# Nanobody design review: Helicobacter holo-[acyl-carrier-protein] synthase

A tyrosine on a loop, just beyond a short helix bearing several aliphatic side chains and a glutamate, marks this site on Helicobacter holo-[acyl-carrier-protein] synthase. All structures and binding outcomes here are computed, and none has been measured.

Target sequence: MEIGVDIVSIFRIKKILDKHADAFLKKFLSLEEIALTKYNPQTIAGFWAAKEACSKALGVGIGKHLSFLDIQLTKNHNNAPLITLINNKMEYFEIKNLKVSITHETEFAIAVVIAQ

Starting nanobody: EVQLVESGGGLVQPGRSLTLSCAASGFTFSDTLMGWYRQAPGKQRELVALIIRGVSRYADSVKGRFTISRDNAKNSIYLQMNSLRPEDTALYYCAKVNPNYDVELPSSVDYWGQGTQVTVSS

Modelled complex:
């Protein structure tokens, strides 16, 4: 069982979105994930924090072994985030289960990921 | 009531172009995942193109030939189809797509339009 955590400035996300929203979002989110954010800066910051926290829980960081687009976020019926790895990465990292929690306030989004 | 109304289909010769339109109503359009799907005779519906704001994705079979676009002021999406081929012959559907599901599958679609026929024949 491994754990990762990350914190992201919502203000920094807002500034990037004001200039380069679609170019920025498609670098780390699938088109489906972009739609789930509804372009809300708090949600986008939360998704970024979740993917960074996931990379930390897996012990590798975002790079040659794990890209942002290998990590897929969805929402359950209660709008709680669900996280998984695609592109055969669950098998590659030998992960049976991933859990995520995301919270945000006015200034920051925080995400915690547990890998089992 | 969600409504999606396609138009612009027709009979065209191979190599020619058509533009399909879809007028949407009954929901908040600007941040909704929209797409075009098509169904050839005897086949199941397949994804052609998706769009959310300015981000789009295409099926491999149409990349470079088709362009999806949207106009939020008109609550509309469009499909510009260039270099049409006989295998593009199909009923084309506008779709409001649920991003929580596999968008490659028709089961991901919350609401369908009635379809507009495109026939490419010499």
């Amino acid at each position: 069982m491994e754990i990762g955590v990350d914190i992201v400035s919502i203000f920094r996300i807002k500034k990037i979105l004001d200039k380069h929203a679609d170019a920025f979002l498609k670098k780390f989110l699938s088109l489906e994930e972009i739609a789930l954010t509804k372009y809300n800066p708090q949600t986008i910051a939360g998704f970024w924090a979740a993917k960074e926290a996931c990379s930390k829980a897996l012990g590798v960081g975002i790079g040659k072994h794990l890209s942002f687009l290998d990590i897929q976020l969805t929402k359950n019926h209660n709008n709680a985030p669900l996280i998984t790895l695609i592109n055969n990465k669950m098998e590659y990292f030998e992960i049976k289960n991933l859990k995520v929690s995301i919270t945000h306030e006015t200034e920051f989004a925080i995400a915690v990921v547990i890998a089992q | 009531e969600v409504q999606l109304v396609e138009s612009g289909g027709g009979l065209v010769q191979p190599g020619r172009s058509l533009t399909l339109s879809c007028a949407a109503s009954g929901f908040t359009f600007s941040d909704t995942l929209m797409g075009w799907y098509r169904q050839a005779p005897g086949k199941q519906r397949e994804l052609v193109a998706l769009i959310i704001r300015g981000v789009s994705r295409y099926a491999d079979s149409v990349k470079g030939r088709f362009t999806i676009s949207r106009d939020n002021a008109k609550n509309s999406i469009y499909l510009q189809m260039n270099s049409l081929r006989p295998e593009d012959t199909a009923l084309y559907y506008c779709a409001k797509v649920n991003p929580n599901y596999d968008v490659e599958l028709p089961s991901s679609v919350d609401y369908w339009g009635q379809g507009t026929q495109v026939t490419v024949s010499s």

Numbering runs sequentially along each chain and follows no antibody scheme.

In the starting model, the binder's CDR2 lays I52 across target L31, I34, A35 and the tyrosine, Y39. Binder R53 also meets that tyrosine, while V55 rests against target D22 and I34. The binder's G54 backbone hydrogen-bonds to target D22, and its R57 forms a salt bridge with target E32. Binder L33 (CDR1) and L50 (CDR2) both lean on target L31. In CDR3, P99 covers target E32, A35 and L36, V103 meets target E32, and N100 hydrogen-bonds to the backbone of target K75.

Each step makes its replacements together in the parent sequence, meaning the best design so far.

## Step 1: L50I/R53I/N100Y

Per the prediction, L50I/R53I/N100Y appears to compromise binding severely. The replacements alter CDR2 contacts with target L31 and Y39 and remove the CDR3 amide that bonds to target K75. The variant has no reliable placement, so the damage cannot be traced to one position. The parent sequence stays.

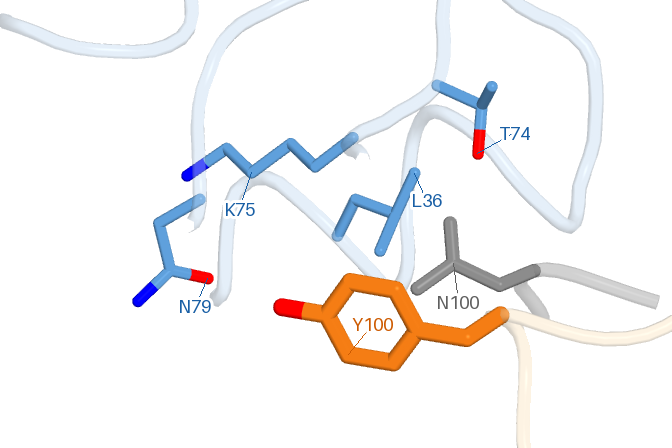
Binder N100Y beside target L36, T74, K75 and N79, with the old side chain gray, the new one orange and target residues blue. Each close-up shows one of several predicted models, with close polar atoms joined by dashes; some don't hold up in repeat predictions, and the text doesn't count them.

## Step 2: L33Y/R57H/N100I

The sequence containing L33Y/R57H/N100I is predicted to bind far more loosely and is dropped. No dependable complex emerges, but histidine, shorter than arginine and mostly uncharged, is unlikely to keep the salt bridge to target E32. An isoleucine side chain cannot hydrogen-bond to target K75, and tyrosine adds bulk beside target L31.

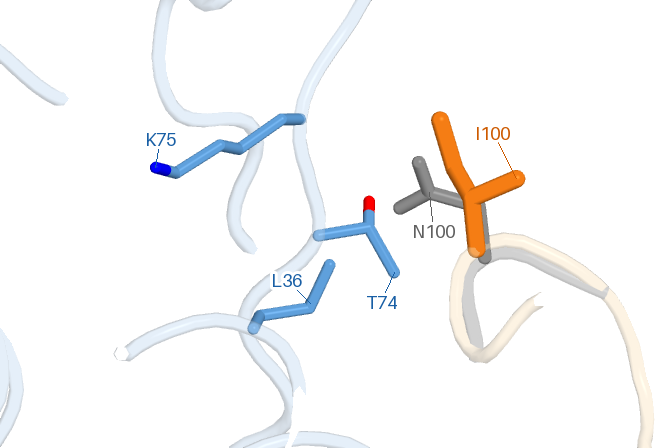
Binder N100I, overlaid on the parent's pose, near target L36, T74 and K75.

## Step 3: L33W/V55A/S56T

L33W/V55A/S56T versus the parent sequence: much weaker in the model, and not kept. Tryptophan enlarges the side chain facing target L31, alanine trims the one against target D22 and I34, and threonine replaces a serine that only grazes target L31. The resulting pose is too uncertain to show which matters.

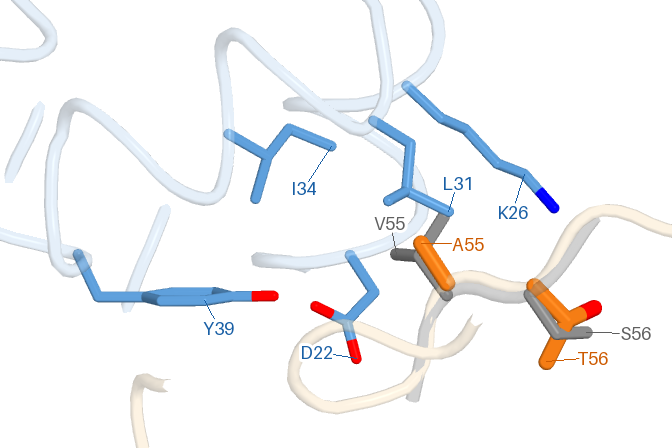
Binder V55A/S56T, overlaid on the parent's pose, with target D22, K26, L31, I34 and Y39.

## Step 4: L33W/L50W/I52M

It seems that L33W/L50W/I52M, placed in the parent sequence, is highly unfavorable to predicted binding. All three original side chains converge on target L31, so a pair of indole rings may overcrowd that spot, although there is no trustworthy pose to confirm it. The variant is set aside.

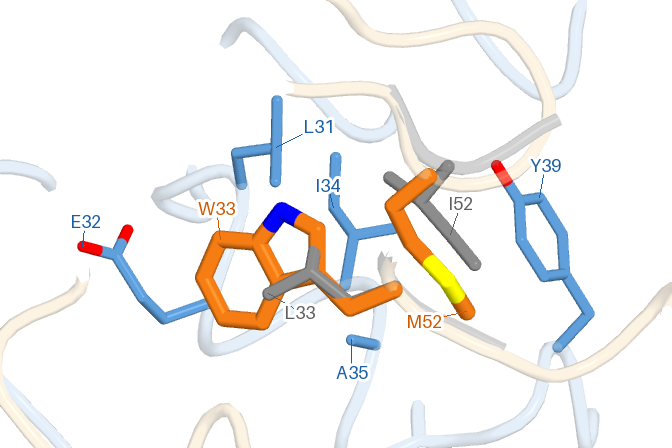
Binder I52M/L33W, overlaid on the parent's pose, with target L31, E32, I34, A35 and Y39.

## Step 5: R53V/G54R/P99V

By computation, R53V/G54R/P99V appears to weaken binding sharply, and the parent sequence stands. Besides changing a neighbor of target Y39, it removes the glycine bonded to target D22 and the proline over target E32, A35 and L36. Both residue types strongly influence backbone geometry, so altered loop shapes may be why no convincing complex forms.

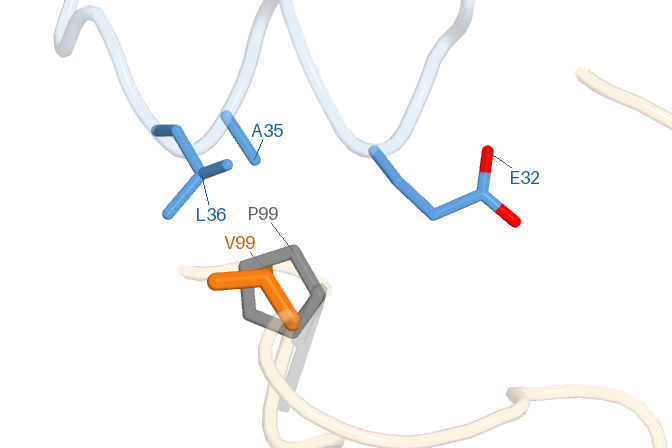
Binder P99V with target E32, A35 and L36.

## Step 6: D31G/R53Q/R57D

The sequence containing D31G/R53Q/R57D is expected to bind much more loosely and is discarded. Its placement is unresolved. Binder positions 31 and 53 start out beside target Y39, while R57D puts a negative charge where arginine pairs with target E32, making repulsion a plausible contributor.

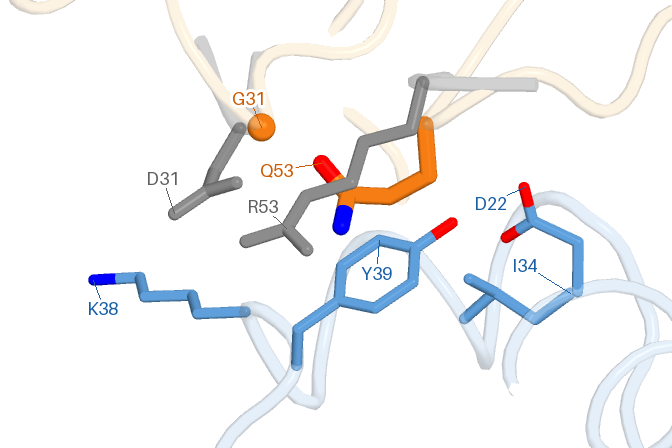
Binder R53Q/D31G, overlaid on the parent's pose, with target D22, I34, K38 and Y39.

## Step 7: R53N/V55L/Y101I

R53N/V55L/Y101I versus the parent sequence: stronger, as predicted. Binder N53 stays against target Y39 and adds a hydrogen bond, a natural pairing of amide and tyrosine. The longer L55 keeps target D22 and trades target I34 for K26 and L31. CDR3 position 101 has no lasting contact before or after. Binder L33 and L50 ease off target L31, and L33 now meets target E32. The CDR2 replacements are the likelier source of the gain, though neither is isolated. All three carry forward.

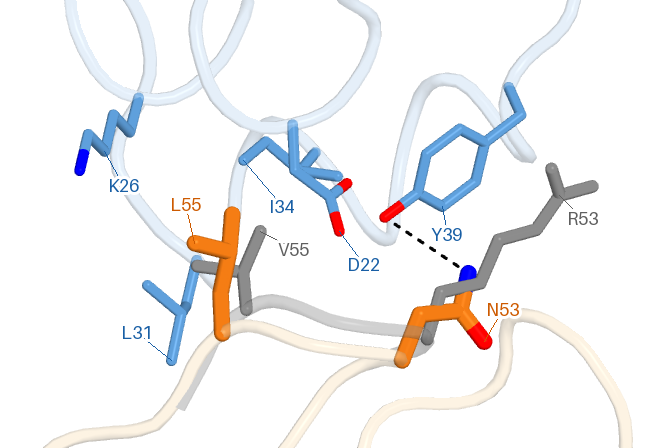
Binder V55L/R53N with target D22, K26, L31, I34 and Y39.

## Step 8: N100G/V103K/E104P

It seems that N100G/V103K/E104P, in the new parent sequence, favors predicted binding. These CDR3 replacements give up N100's hydrogen bond to target K75 and V103's contact with target E32. G100 merely brushes target L36 and K75, as K103 and P104 do target T74. However, binder D102 now makes a backbone-to-backbone hydrogen bond with target K75 and touches target H77, while binder L33 regains target L31. Glycine and proline may reshape the loop to fit the target strand. The set is adopted.

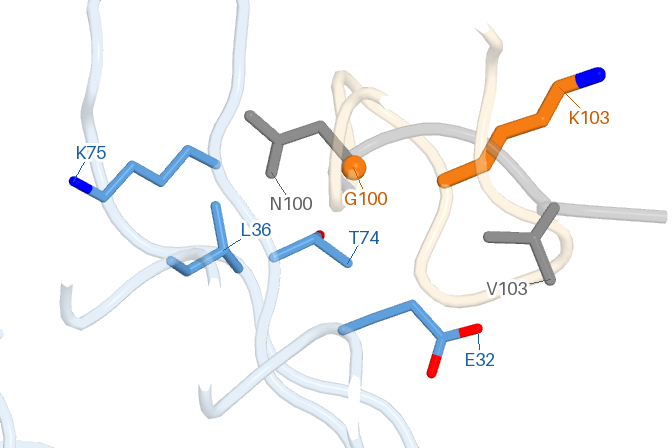
Binder N100G/V103K with target E32, L36, T74 and K75.

## Step 9: I52L/S56Q/P99N

According to the model, I52L/S56Q/P99N appears to compromise binding badly. Binder L52 keeps target L31, I34 and A35 but misses Y39, which also loses its contact with binder D31 and its hydrogen bond to binder N53. N99 retains only target L36, and Q56 still just skims target L31. Isoleucine's branching and proline's ring probably fit this surface better, and the parent sequence stays.

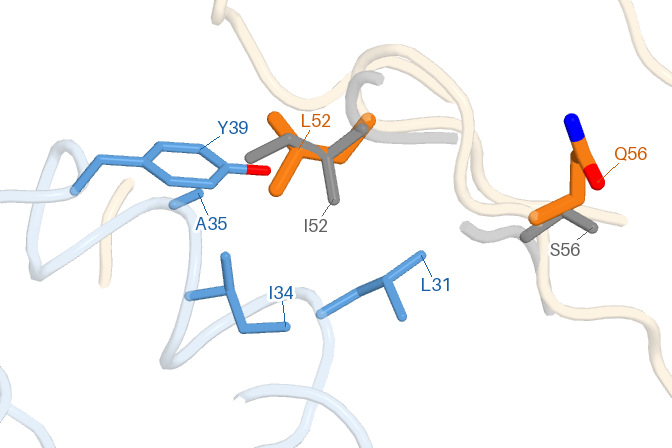
Binder I52L/S56Q with target L31, I34, A35 and Y39.

## Step 10: I52T/P99R/K103S

The sequence containing I52T/P99R/K103S is computed to bind far more loosely and is not kept. No credible pose results. Binder K103 is marginal to the interface, but I52 and P99 cover the target's largely nonpolar helix face, which a small polar threonine and a long charged arginine presumably suit poorly.

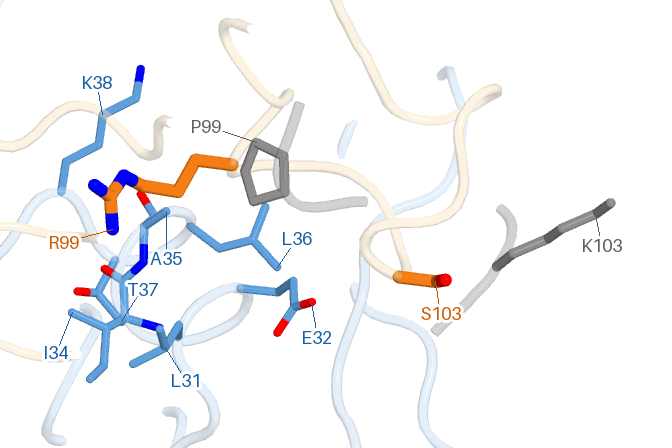
Binder P99R/K103S, overlaid on the parent's pose, with target residues including E32, A35 and L36.

## Step 11: D31N/S56T/P106A

D31N/S56T/P106A versus the parent sequence: stronger in the prediction. Binder N31 meets target Y39 as the aspartate does, T56 remains at the fringe of target L31, and A106 comes just within reach of target E32. The larger changes lie elsewhere: binder I101 settles against target K75, and P104 against target Q72 and I86. In exchange, target E32 loses binder L33 and a hydrogen bond from binder S107, and binder D102 leaves target H77. Removing proline may let CDR3 seat better, but it is not tested alone. All three join the parent sequence.

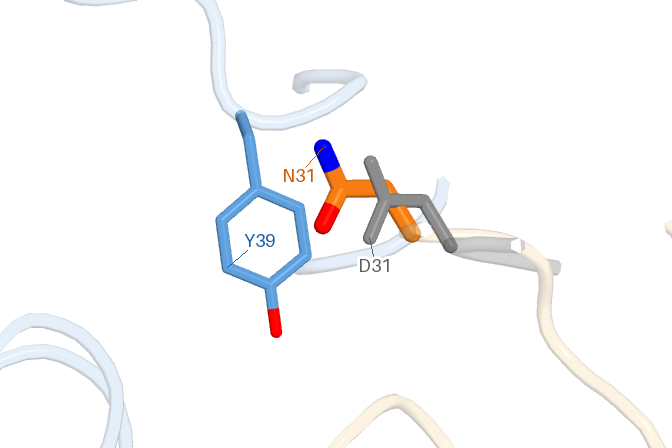
Binder D31N with target Y39.

## Step 12: L50F/G54R/P104N

It seems that L50F/G54R/P104N is very unfavorable to modelled binding. Binder F50 and L33 gain contact with target E32, but R54 lacks glycine's backbone hydrogen bond to target D22. N104 abandons target Q72, T84 and I86, and binder I101 leaves target K75. Losses in both loops apparently outweigh the added contact, and the variant is dropped.

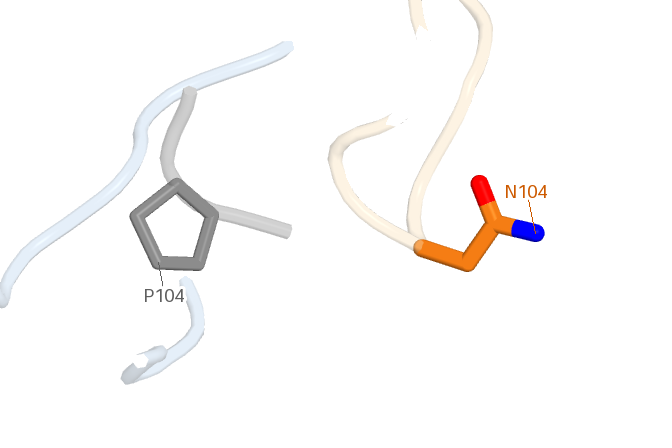
Binder P104N, with the parent laid onto the variant's pose and no target residue near enough to draw.

## Step 13: P99V/D102N/A106S

Per the calculation, P99V/D102N/A106S appears to reduce binding. Binder V99 keeps proline's partners, whereas N102 holds the backbone bond to target K75 but loses the one to T74, and S106 drifts from target E32. Binder P104 slips off target Q72 and T84, and I101 off target K75. New contacts from binder L33 and L105 to target E32, and from L105 to target T74, seem not to compensate. The parent sequence stands.

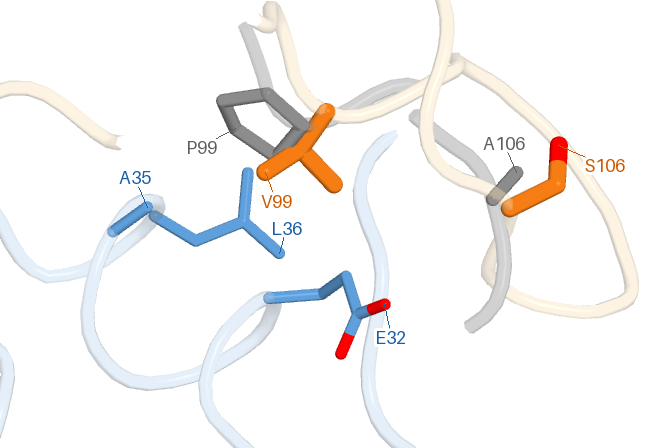
Binder P99V/A106S with target E32, A35 and L36.

## Step 14: L55A/Y58E/P104D

The sequence containing L55A/Y58E/P104D is predicted to bind more loosely and is set aside. Binder A55 keeps target K26 and exchanges target D22 for L31, while position 58 stays out of the interface. D104 loses proline's hold on target Q72, T84 and I86, and target K75 loses both binder I101 and its backbone bond with binder D102. This suggests that CDR3 partly peels away.

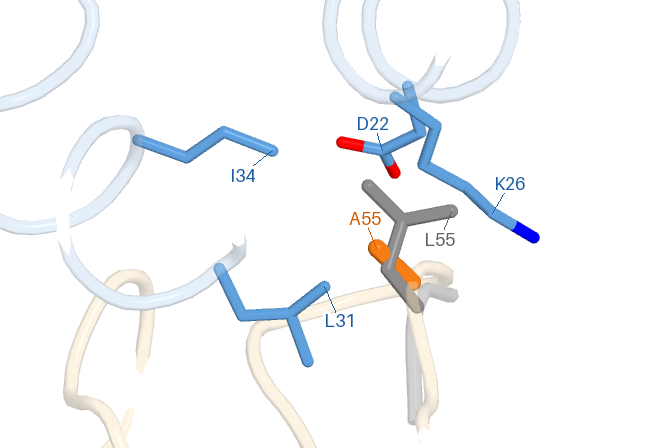
Binder L55A with target D22, K26, L31 and I34.

## Step 15: N31S/D102N/L105I

N31S/D102N/L105I versus the parent sequence: weaker by computation, and not retained. Binder S31 and I105 preserve the contacts with target Y39 and Q72, respectively. N102 keeps the bond to target K75 and adds contact with target N76 and L82, yet again loses the bond to target T74. Binder N53 also stops hydrogen-bonding to target Y39, and these polar losses may explain the decline.

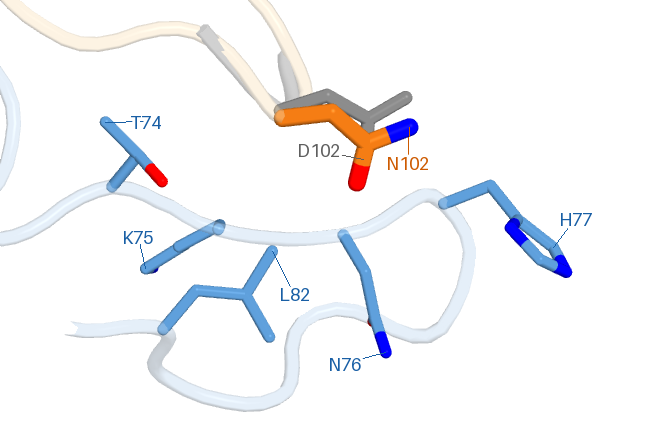
Binder D102N with target T74, K75, N76, H77 and L82.

## Step 16: I52Y/L55M/D102Y

It seems that I52Y/L55M/D102Y is strongly unfavorable to predicted binding. Binder Y52 keeps isoleucine's partners and M55 adds target L31 and I34, but the pose shifts, perhaps to accommodate the larger rings. Y102 trades hydrogen bonds for contact with target Q72, T74 and I86, leaving binder G100 to pair with target K75. Binder N31 and N53 come off target Y39, and G54 loses its bond to target D22. The parent sequence stays.

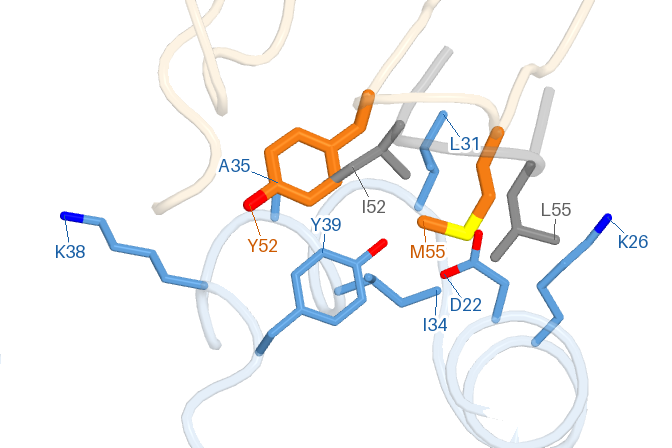
Binder I52Y/L55M with target D22, K26, L31, I34, A35, K38 and Y39.

## Step 17: N31L/N53G/P104D

In the model, N31L/N53G/P104D appears to impair binding. The new leucine and glycine only graze target Y39, and the hydrogen bond to it disappears. As in step 14, binder D104 finds no stable partner, and target K75 loses binder I101 and the backbone bond with binder D102. Either end of the interface could be responsible, and the variant is discarded.

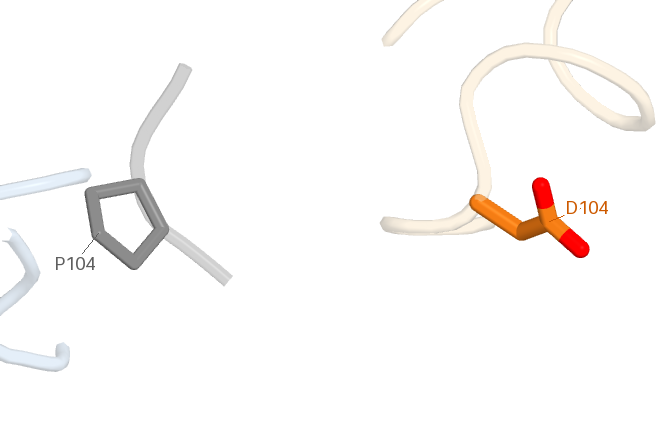
Binder P104D, with the parent laid onto the variant's pose and no target residue within drawing range.

## Step 18: N31S/G54R/I101S

The sequence containing N31S/G54R/I101S is expected to bind more loosely and is dropped. Binder S31 still meets target Y39, but R54 again lacks the bond to target D22. S101 gains a backbone hydrogen bond with target T74 while surrendering isoleucine's contact with target K75, N76 and H77. Binder D102 also unpairs from target K75, so the new bond looks like a poor exchange.

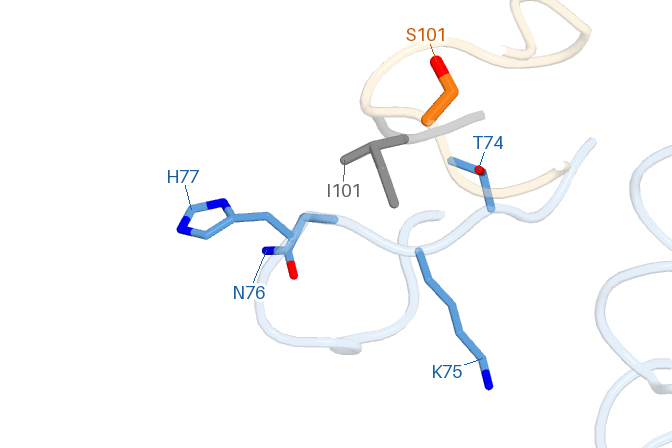
Binder I101S with target T74, K75, N76 and H77.

## Step 19: L50I/T56H/R57T

L50I/T56H/R57T versus the parent sequence: far weaker as modelled, and not kept. The variant cannot be placed with confidence. Binder L50 and T56 touch the target only lightly in the parent, so losing R57's salt bridge to target E32 is the leading, though unproven, explanation.

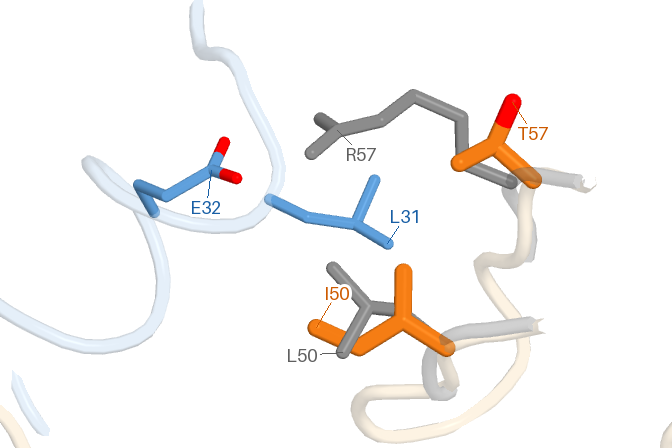
Binder R57T/L50I, overlaid on the parent's pose, with target L31 and E32.

## The resulting design

The best design comes from step 11 and is predicted to bind far better than the start, with a confidently modelled interface. It carries D31N/R53N/V55L/S56T/N100G/Y101I/V103K/E104P/P106A.

Final sequence: EVQLVESGGGLVQPGRSLTLSCAASGFTFSNTLMGWYRQAPGKQRELVALIINGLTRYADSVKGRFTISRDNAKNSIYLQMNSLRPEDTALYYCAKVNPGIDKPLASSVDYWGQGTQVTVSS

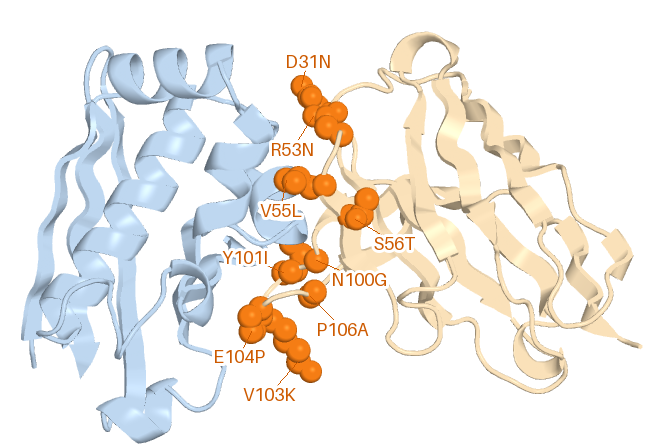
The whole final complex, target pale blue and binder pale orange, with side chains that differ from the start as orange spheres.

## What this target wants

Because replacements always come in groups, preferences at single positions are inferences.

Around the target helix, the predictions favor compact nonpolar side chains: binder I52 across target L31, I34, A35 and Y39, L33 against target L31 and A35, and P99 over target E32, A35 and L36. Polar anchors surround them. Binder R57 supplies a long positive partner for target E32, and the amides of N31 and N53 sit against target Y39. Binder G54 offers its backbone to target D22, with the aliphatic L55 alongside.

Along the target strands, the predictions favor a CDR3 that lies close. Binder D102 hydrogen-bonds with target T74 and K75, hydrophobic I101 covers target K75 to H77, P104 fits against target Q72, T84 and I86, and L105 adjoins target Q72. Small residues at binder 100 and 106 may permit that shape.

The predictions disfavor sets that put aromatic bulk at binder 33, 50 or 52, place asparagine or aspartate at 104, or replace I52, G54, R57, P99 or D102, even conservatively. They favor keeping these close fits and hydrogen bonds over adding contact at their expense.